# Fitting a Minibinder to a Helical Patch on RusA

The target is the crossover junction endodeoxyribonuclease RusA from *Legionella pneumophila*, an enzyme that cuts the four-way DNA junctions formed during recombination. The surface the binder covers is mostly helical, edged by strands and loops. It mixes greasy and aromatic side chains with histidines and positively charged residues, so a binder here has both flat surfaces to cover and polar partners to satisfy.

Target sequence: MDILRFQLPYPPSINHYYKRTPNGLALSKKGIQYRHDAFYLLHKHRNHCKDKRLAVTINLFPPDKRRRDIDNILKCLLDSMQHAGVYDDDNQIDMLTIIRRHVVKDGSVAVWISECSSSE

Starting binder, a minibinder of 85 residues: GRVTRVARLFRDDDGEVFLDFFSEDGAADLDYVEGAVPGATELTPALARAVAAQLARRLRLRSEPRISEEEFRGKPLIEIVFEED

Here is the predicted structure of the unmutated complex.
Amino acid sequence: MDILRFQLPYPPSINHYYKRTPNGLALSKKGIQYRHDAFYLLHKHRNHCKDKRLAVTINLFPPDKRRRDIDNILKCLLDSMQHAGVYDDDNQIDMLTIIRRHVVKDGSVAVWISECSSSE
Amino acid sequence: GRVTRVARLFRDDDGEVFLDFFSEDGAADLDYVEGAVPGATELTPALARAVAAQLARRLRLRSEPRISEEEFRGKPLIEIVFEED
Repeated sequence: MDILRFQLPYPPSINHYYKRTPNGLALSKKGIQYRHDAFYLLHKHRNHCKDKRLAVTINLFPPDKRRRDIDNILKCLLDSMQHAGVYDDDNQIDMLTIIRRHVVKDGSVAVWISECSSSE
Repeated sequence: GRVTRVARLFRDDDGEVFLDFFSEDGAADLDYVEGAVPGATELTPALARAVAAQLARRLRLRSEPRISEEEFRGKPLIEIVFEED
């Protein structure tokens, strides 16, 4: 049974999430903007998954038919959910499922979160 | 180097005023999220100035903040920007 479901804009790929700086990698302008967009949509779920072991299902609806690695948006997405406070640390995720779905104008992501059944 | 810190005040779908705060460089990010702004009922420039003063004091920011009225998803928000060092 899912404890949380929500929808987000399609995230930038990892290559557009970071920018190079003299001190190494930092968030790009697109990465920061996506993080704020996610915060606006998700801040009401703050602490909802605190201290839980999580199973996360990510349904990707790409913006077009271009070939993309299925996982290239994960860093931005997981960081943005953590920033919004959905969970404290992505180490809470014990099971992660990513499913490529059909193309949707501008793209979309639907996220389903449930509590993992511990082996007792 | 120079660090840009951004606070965004917005009113959520339940009518509460919220603060989101982050650093554009990411590496010096002080993941500072306050949630609801206590006592706030409207999103105003006066509130933004009060929040900016509080942030400057708590985080020891020395720059003069730039405050601008913006929109997100058709709803108003106020952006507060500090350019440090």

Structures and binding effects alike are computed here; none is measured. Each design is compared with the best design so far, and its changes are carried forward only if it is predicted to bind better. The starting design has no reliable predicted pose, so its contacts cannot be described.

## Strands one, two and four

If F10M + R11Y + F18Y is introduced, the predicted verdict for binding is impairment. Positions 10 and 11 lie on the binder's first strand and position 18 on its second. Neither the old side chains nor the new ones can be placed dependably against the target, so the contacts offer no explanation, and the three effects cannot be separated.

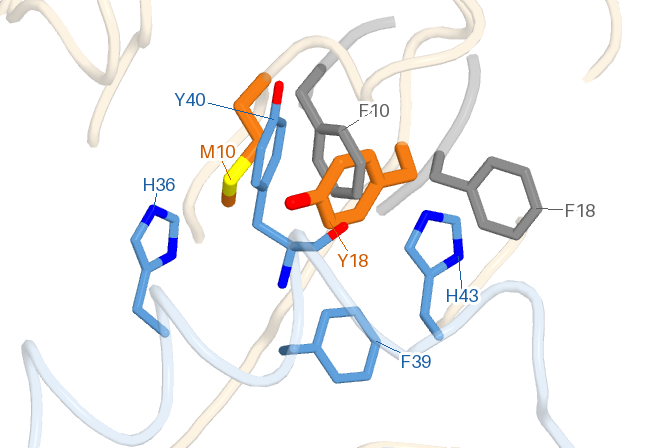
F10M and F18Y near the target's His36, Phe39, Tyr40 and His43, with the old side chains gray, the new ones orange and the target's residues blue. In every panel, a dashed line is a polar contact in that particular model; the discussion ignores those that don't recur across predictions.

If T4L + F18Y + L77I goes ahead, the best design so far is predicted to be outperformed by a wide margin. All three changes are kept. The pose is now clear enough to read: on strand one, Leu4 rests against the target's Lys29; on strand two, Tyr18 lies against His43; on strand four, Ile77 touches Tyr40. With no earlier pose to compare, the gain belongs to the set. F18Y also appears in the previous, weaker design, so it is not enough by itself to guarantee a gain.

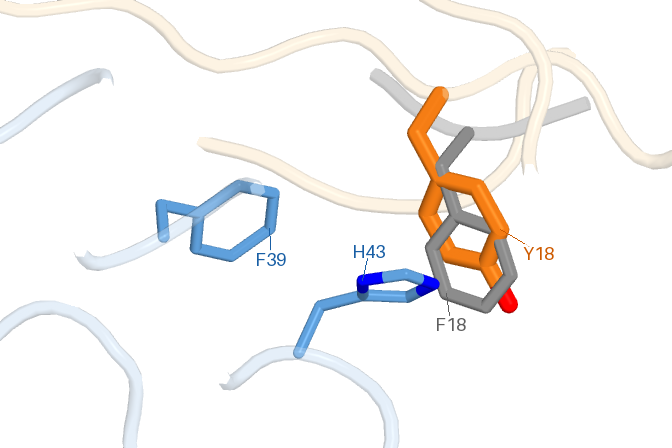
F18Y beside the target's Phe39 and His43.

## Phe10 and the target's helix

By the model's reckoning, the F10N variant is a much weaker binder than the best design so far. Phe10, on the binder's first strand, covers the target's Phe39, Tyr40 and His43. With asparagine there, no dependable pose remains. A likely reason is that a small polar side chain cannot replace a large aromatic one against this mostly aromatic cluster.

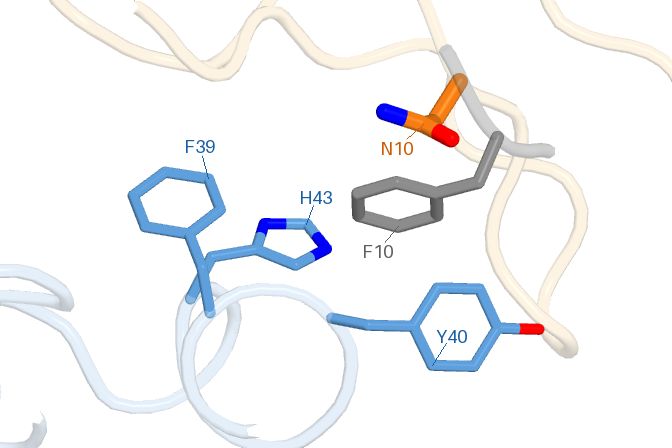
F10N beside the target's Phe39, Tyr40 and His43.

F10L + E24Q + F72V vs. the best design so far, in predicted binding: large advantage to the best design so far. Before the changes, Phe10 covers the same aromatic cluster, while Phe72 on strand three contacts the target's Asp37, Tyr40 and Leu41. Glu24, in a loop, forms a salt bridge with the target's Lys19 and a backbone-to-backbone hydrogen bond with Leu27. Afterward the pose is no longer dependable. Two aromatic rings and one negative charge disappear together, which may explain the loss, but no single change can be blamed.

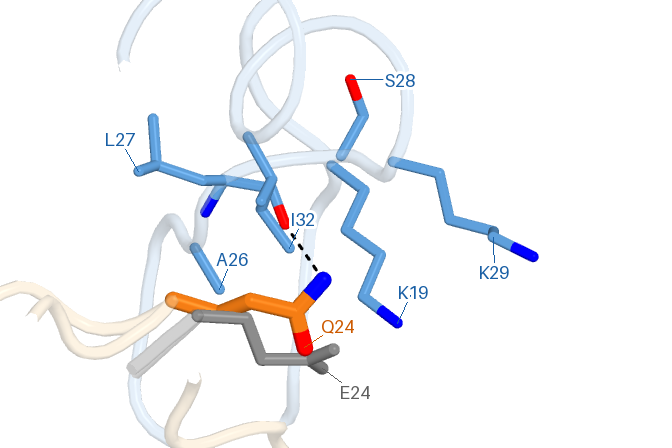
E24Q near the target's Lys19, Ala26, Leu27, Ser28, Lys29 and Ile32.

## The face of strand two

The D20E variant is predicted to engage the target less strongly than the best design so far does. Asp20 sits on strand two, hydrogen-bonded to the target's His36 and His83 and lying against His36 and Phe39. Glutamate keeps all of these contacts, yet the pose shifts. Binder Arg8 gives up its salt bridge with the target's Asp37 for a hydrogen bond to His36, and binder Phe22 moves off Leu27. The charge is unchanged, so the extra length of glutamate is the likelier source of trouble.

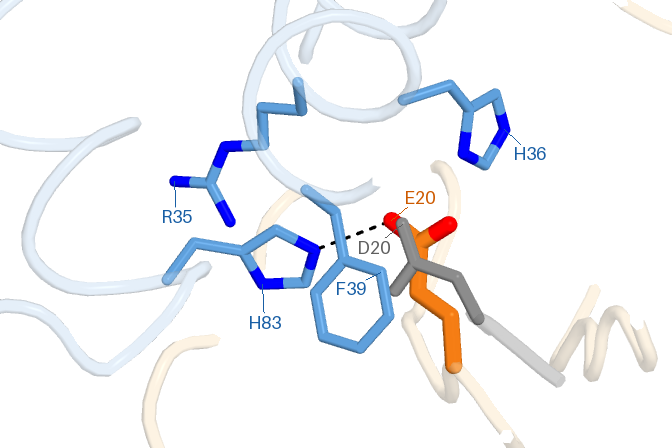
D20E near the target's Arg35, His36, Phe39 and His83.

The F10Y + F22V + R73G variant is, by prediction, a weaker binder than the best design so far. Tyr10 keeps the contacts of Phe10 and adds a hydrogen bond to the target's His43. On strand two, Val22 keeps Ile32 and Arg35, loses Leu27, and gains His36 and His83. In a loop, Arg73 gives up its contact with the target's Leu41 when it becomes glycine. That lost contact may contribute, but the design does not show which change does the harm.

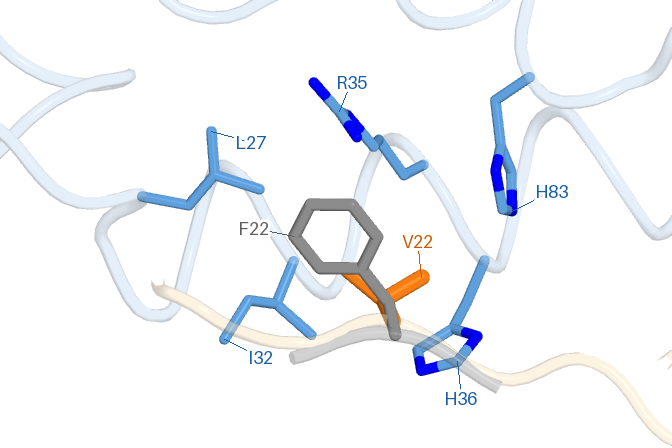
F22V near the target's Leu27, Ile32, Arg35, His36 and His83.

## The loop at 34, strand two and the loop at 24

If E34R is introduced, the predicted verdict for binding is improvement, and the change is kept. Glu34 sits in a loop, touching the target's Phe39 and forming a salt bridge with Arg46. Arginine keeps Phe39 and adds His83, but its positive charge now lies close to that of Arg46. Elsewhere, binder Val6 gains His36 and Glu24 gains Ile32, while Ile77 loses Tyr40. Charge alone would argue against this change; the broader contact may outweigh it, though the contacts do not settle the matter.

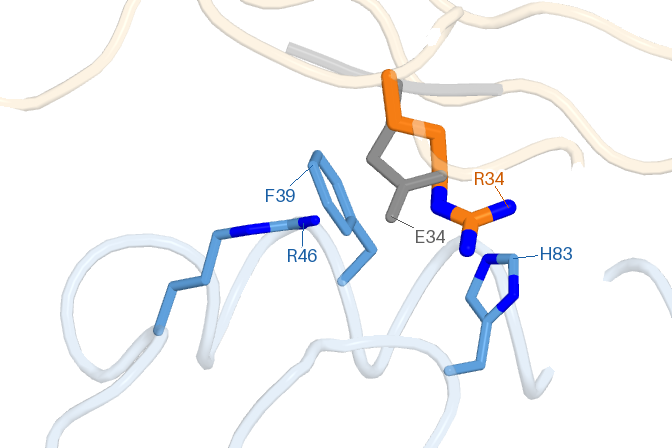
E34R near the target's Phe39, Arg46 and His83.

If L19V goes ahead, the best design so far is predicted to remain the better binder of the target. Residue 19, on strand two, only grazes the target's Phe39, both as leucine and as valine. The variant even gains contacts elsewhere, with Arg34 hydrogen-bonding to His83 and Ile77 touching Tyr40. The contacts therefore do not explain the loss.

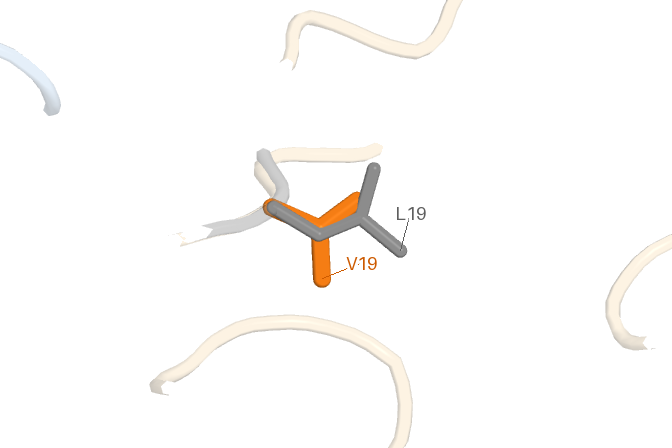
L19V, with no target residue close enough to be drawn.

By the model's reckoning, the E24V variant is a weaker binder than the best design so far. Valine still lies against the target's Leu27 and Ile32, but the salt bridge with Lys19 and the backbone hydrogen bond with Leu27 are gone. Binder Asp14 also loses its salt bridge with Lys44, while Ile77 gains Tyr40. The likely reason is charge: an uncharged side chain cannot pair with Lys19.

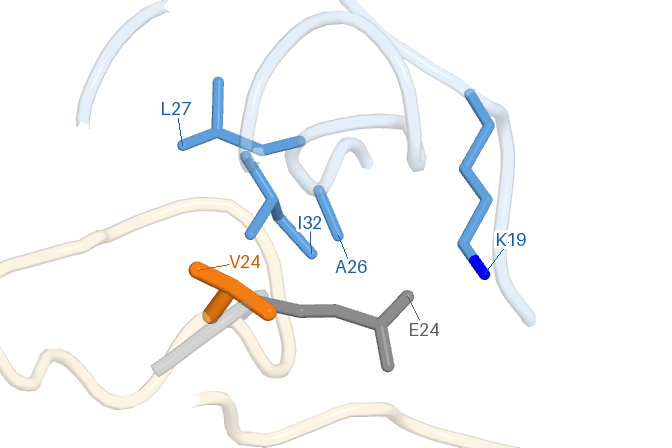
E24V near the target's Lys19, Ala26, Leu27 and Ile32.

## Position 22 and the edge at position 4

F22V vs. the best design so far, in predicted binding: large advantage to the variant, and the change is kept. Phe22 spreads over the target's Leu27, Ile32, Arg35 and His83. Valine keeps Ile32 and Arg35, gives up the other two and gains His36, while binder Ile77 regains Tyr40. Two contacts elsewhere are lost, Val6 with His36 and Glu24 with Ile32. Since the total contact does not clearly grow, a plausible reading is that the smaller side chain simply fits better here. The same change also sits in the weaker F10Y + F22V + R73G design, which suggests that its partners there, or the different background, hid its benefit.

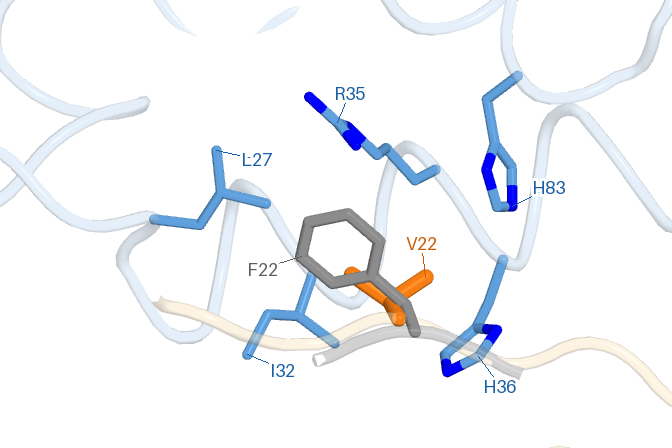
F22V on its own near the target's Leu27, Ile32, Arg35, His36 and His83.

The L4M variant is predicted to engage the target about as strongly as the best design so far does, so leucine stays. Leu4, at the edge of strand one, makes only slight contact with the target's Ile32, and methionine makes no lasting contact at all. Both side chains are greasy and of similar size, and little was at stake here.

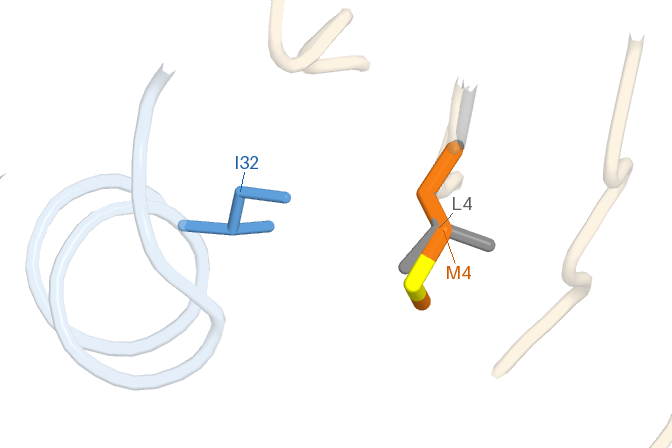
L4M near the target's Ile32.

## Asp20 and the loop at 24

The D20A variant is, by prediction, a much weaker binder than the best design so far. Asp20 hydrogen-bonds to the target's His36 and His83 and lies against both, as well as against Phe39. Alanine keeps only Phe39. Binder Val6 gains His36, and the backbone of Phe21 gains a hydrogen bond to His83, but neither appears to compensate. Alanine's lack of a polar group is the likely cause.

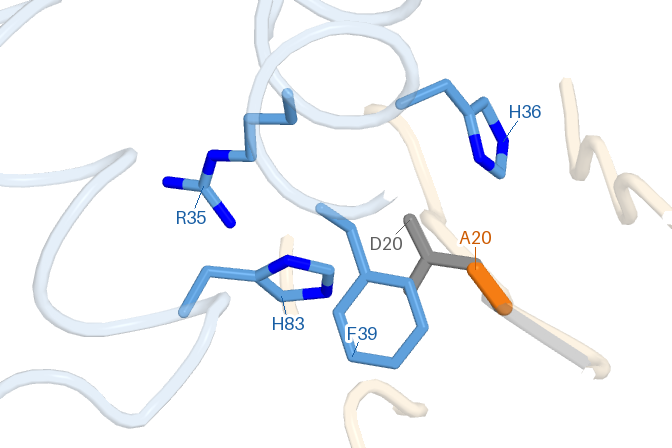
D20A near the target's Arg35, His36, Phe39 and His83.

If E24F is introduced, the predicted verdict for binding is severe impairment. Glu24 pairs with the target's Lys19, lies against Ala26 and Leu27, and shares a backbone hydrogen bond with Leu27. Phenylalanine retains no lasting contact. It is bulky and uncharged, so it probably suits neither the space nor the lysine.

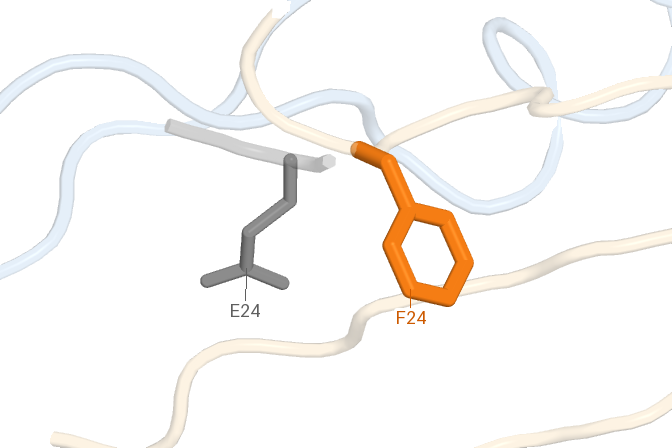
E24F, with the old binder laid onto the new pose and no target residue close enough to be drawn.

If F21Y + E24A + G35P goes ahead, the best design so far is predicted to be matched as a binder of the target; the changes are not kept. Ala24 loses the salt bridge with Lys19 but keeps the backbone hydrogen bond with Leu27. Tyr21, on strand two, grazes the target's His36 and His83 just as phenylalanine does, and Pro35 loses a slight touch on Phe39 and Arg46. Binder Asp12 loses its hydrogen bond to His43, and Arg34 loses one to the backbone of His83. New contacts by Leu4 with Ile32, and by Tyr18 and Val33 with Phe39, may offset these losses, but the three changes cannot be told apart.

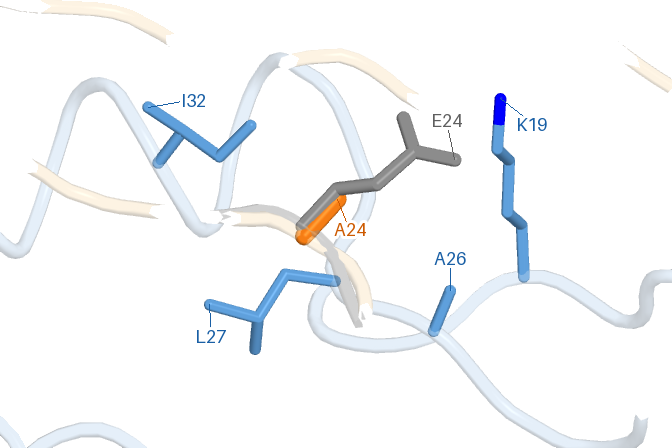
E24A near the target's Lys19, Ala26, Leu27 and Ile32.

## Strand two at positions 20 to 22

By the model's reckoning, the F21I variant is a much weaker binder than the best design so far. Isoleucine grazes the target's His36 and His83 as phenylalanine does, and the only listed loss is Asp20's packing against His83. That is too little to explain so large a drop.

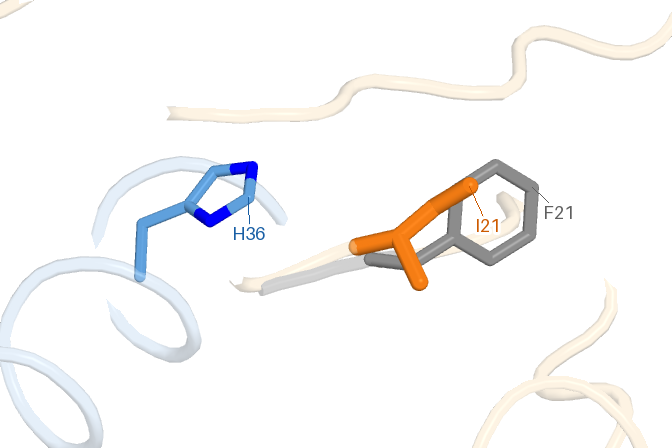
F21I near the target's His36.

D20I vs. the best design so far, in predicted binding: large advantage to the best design so far. Isoleucine still lies against the target's His36, Phe39 and His83, but both hydrogen bonds to the histidines vanish. Leu4, Val6 and Tyr18 of the binder even gain contacts. Greasy coverage is largely preserved, so the missing polar group is the likely reason.

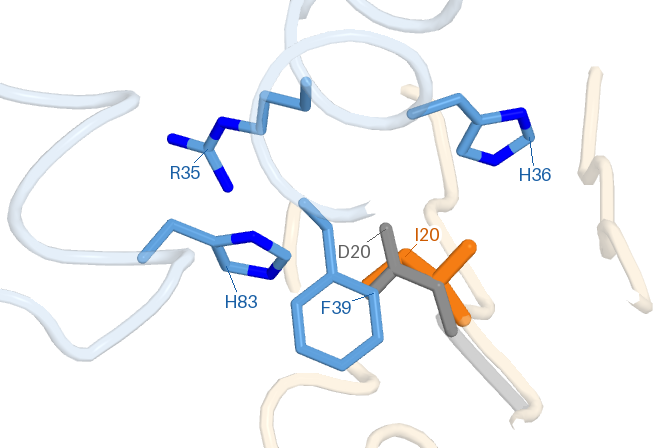
D20I near the target's Arg35, His36, Phe39 and His83.

The D20Q + V22I + R73L variant is predicted to engage the target far less strongly than the best design so far does. Beforehand, Asp20 serves the two histidines, Val22 lies against Ile32, Arg35 and His36, and Arg73 touches Leu41. Afterward, no dependable pose remains. Glutamine is polar but carries no negative charge, which may matter at position 20, yet the other two changes could share the blame.

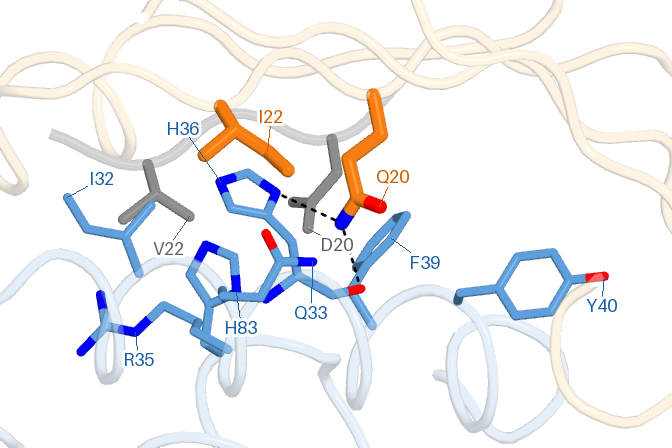
D20Q and V22I near the target's Ile32, Gln33, Arg35, His36, Phe39, Tyr40 and His83.

## Aromatic positions and the loop at 13

The F10M + F21W + F72W variant is, by prediction, a much weaker binder than the best design so far. Phe10 covers the target's Phe39, Tyr40 and His43, and Phe72 covers Asp37, Tyr40 and Leu41, while Phe21 only grazes the histidines. The variant has no dependable pose. Tryptophan is larger than phenylalanine and may not fit, but the loss of the ring at position 10 is an equally open explanation.

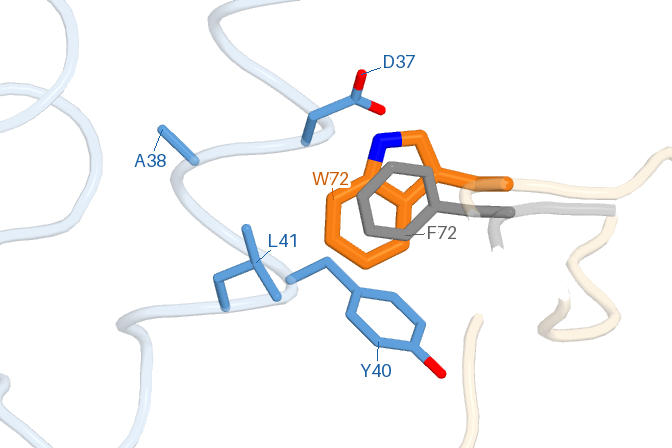
F72W near the target's Asp37, Ala38, Tyr40 and Leu41, with the variant laid onto the earlier design's pose.

If D13N is introduced, the predicted verdict for binding is no change, and aspartate stays. Residue 13 sits in a loop and has no lasting contact with the target in either form, so losing its charge would be expected to matter little.

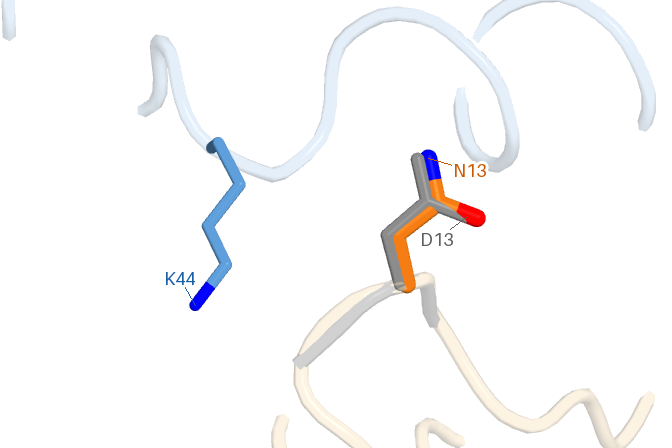
D13N near the target's Lys44.

## The whole interface

The best design overall is the one reached with F22V. It carries T4L + F18Y + F22V + E34R + L77I relative to the start, and is predicted to bind far better.

Final binder: GRVLRVARLFRDDDGEVYLDFVSEDGAADLDYVRGAVPGATELTPALARAVAAQLARRLRLRSEPRISEEEFRGKPIIEIVFEED

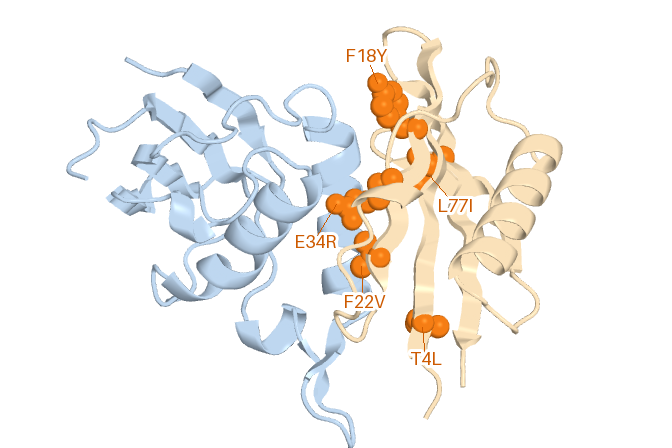
The whole final complex, with the target pale blue, the binder pale orange and the side chains that differ from the start shown as orange spheres.

## What this patch wants from a binder

The predictions favor a short acid at position 20, facing the target's His36 and His83. Alanine and isoleucine each cost a great deal on their own, and even glutamate falls short, so both the negative charge and the length seem to matter.

Position 10 favors phenylalanine over the target's Phe39, Tyr40 and His43. Asparagine alone is very costly; methionine, leucine and tyrosine appear only in weaker combinations, so their own effects remain uncertain. Phe72 looks similar, but valine and tryptophan were likewise never tested there alone.

Position 24 favors glutamate, opposite Lys19. Valine is worse and phenylalanine much worse, although alanine is tolerated alongside two other changes. Position 22 favors a compact greasy residue: valine clearly beats phenylalanine, while isoleucine was seen only in a losing combination. Position 34 favors arginine over glutamate despite the nearby Arg46, a reminder that pairing charges is not a complete guide.

Contact alone does not tell the whole story either. Positions 19 and 21 barely meet the target, yet L19V and F21I are both predicted to hurt, so they are best left alone. Positions 4 and 13 look more forgiving, at least to the single changes tried. Above all, the predictions advise against trading the acid at 20 for a greasy side chain, or the ring at 10 for a small polar one.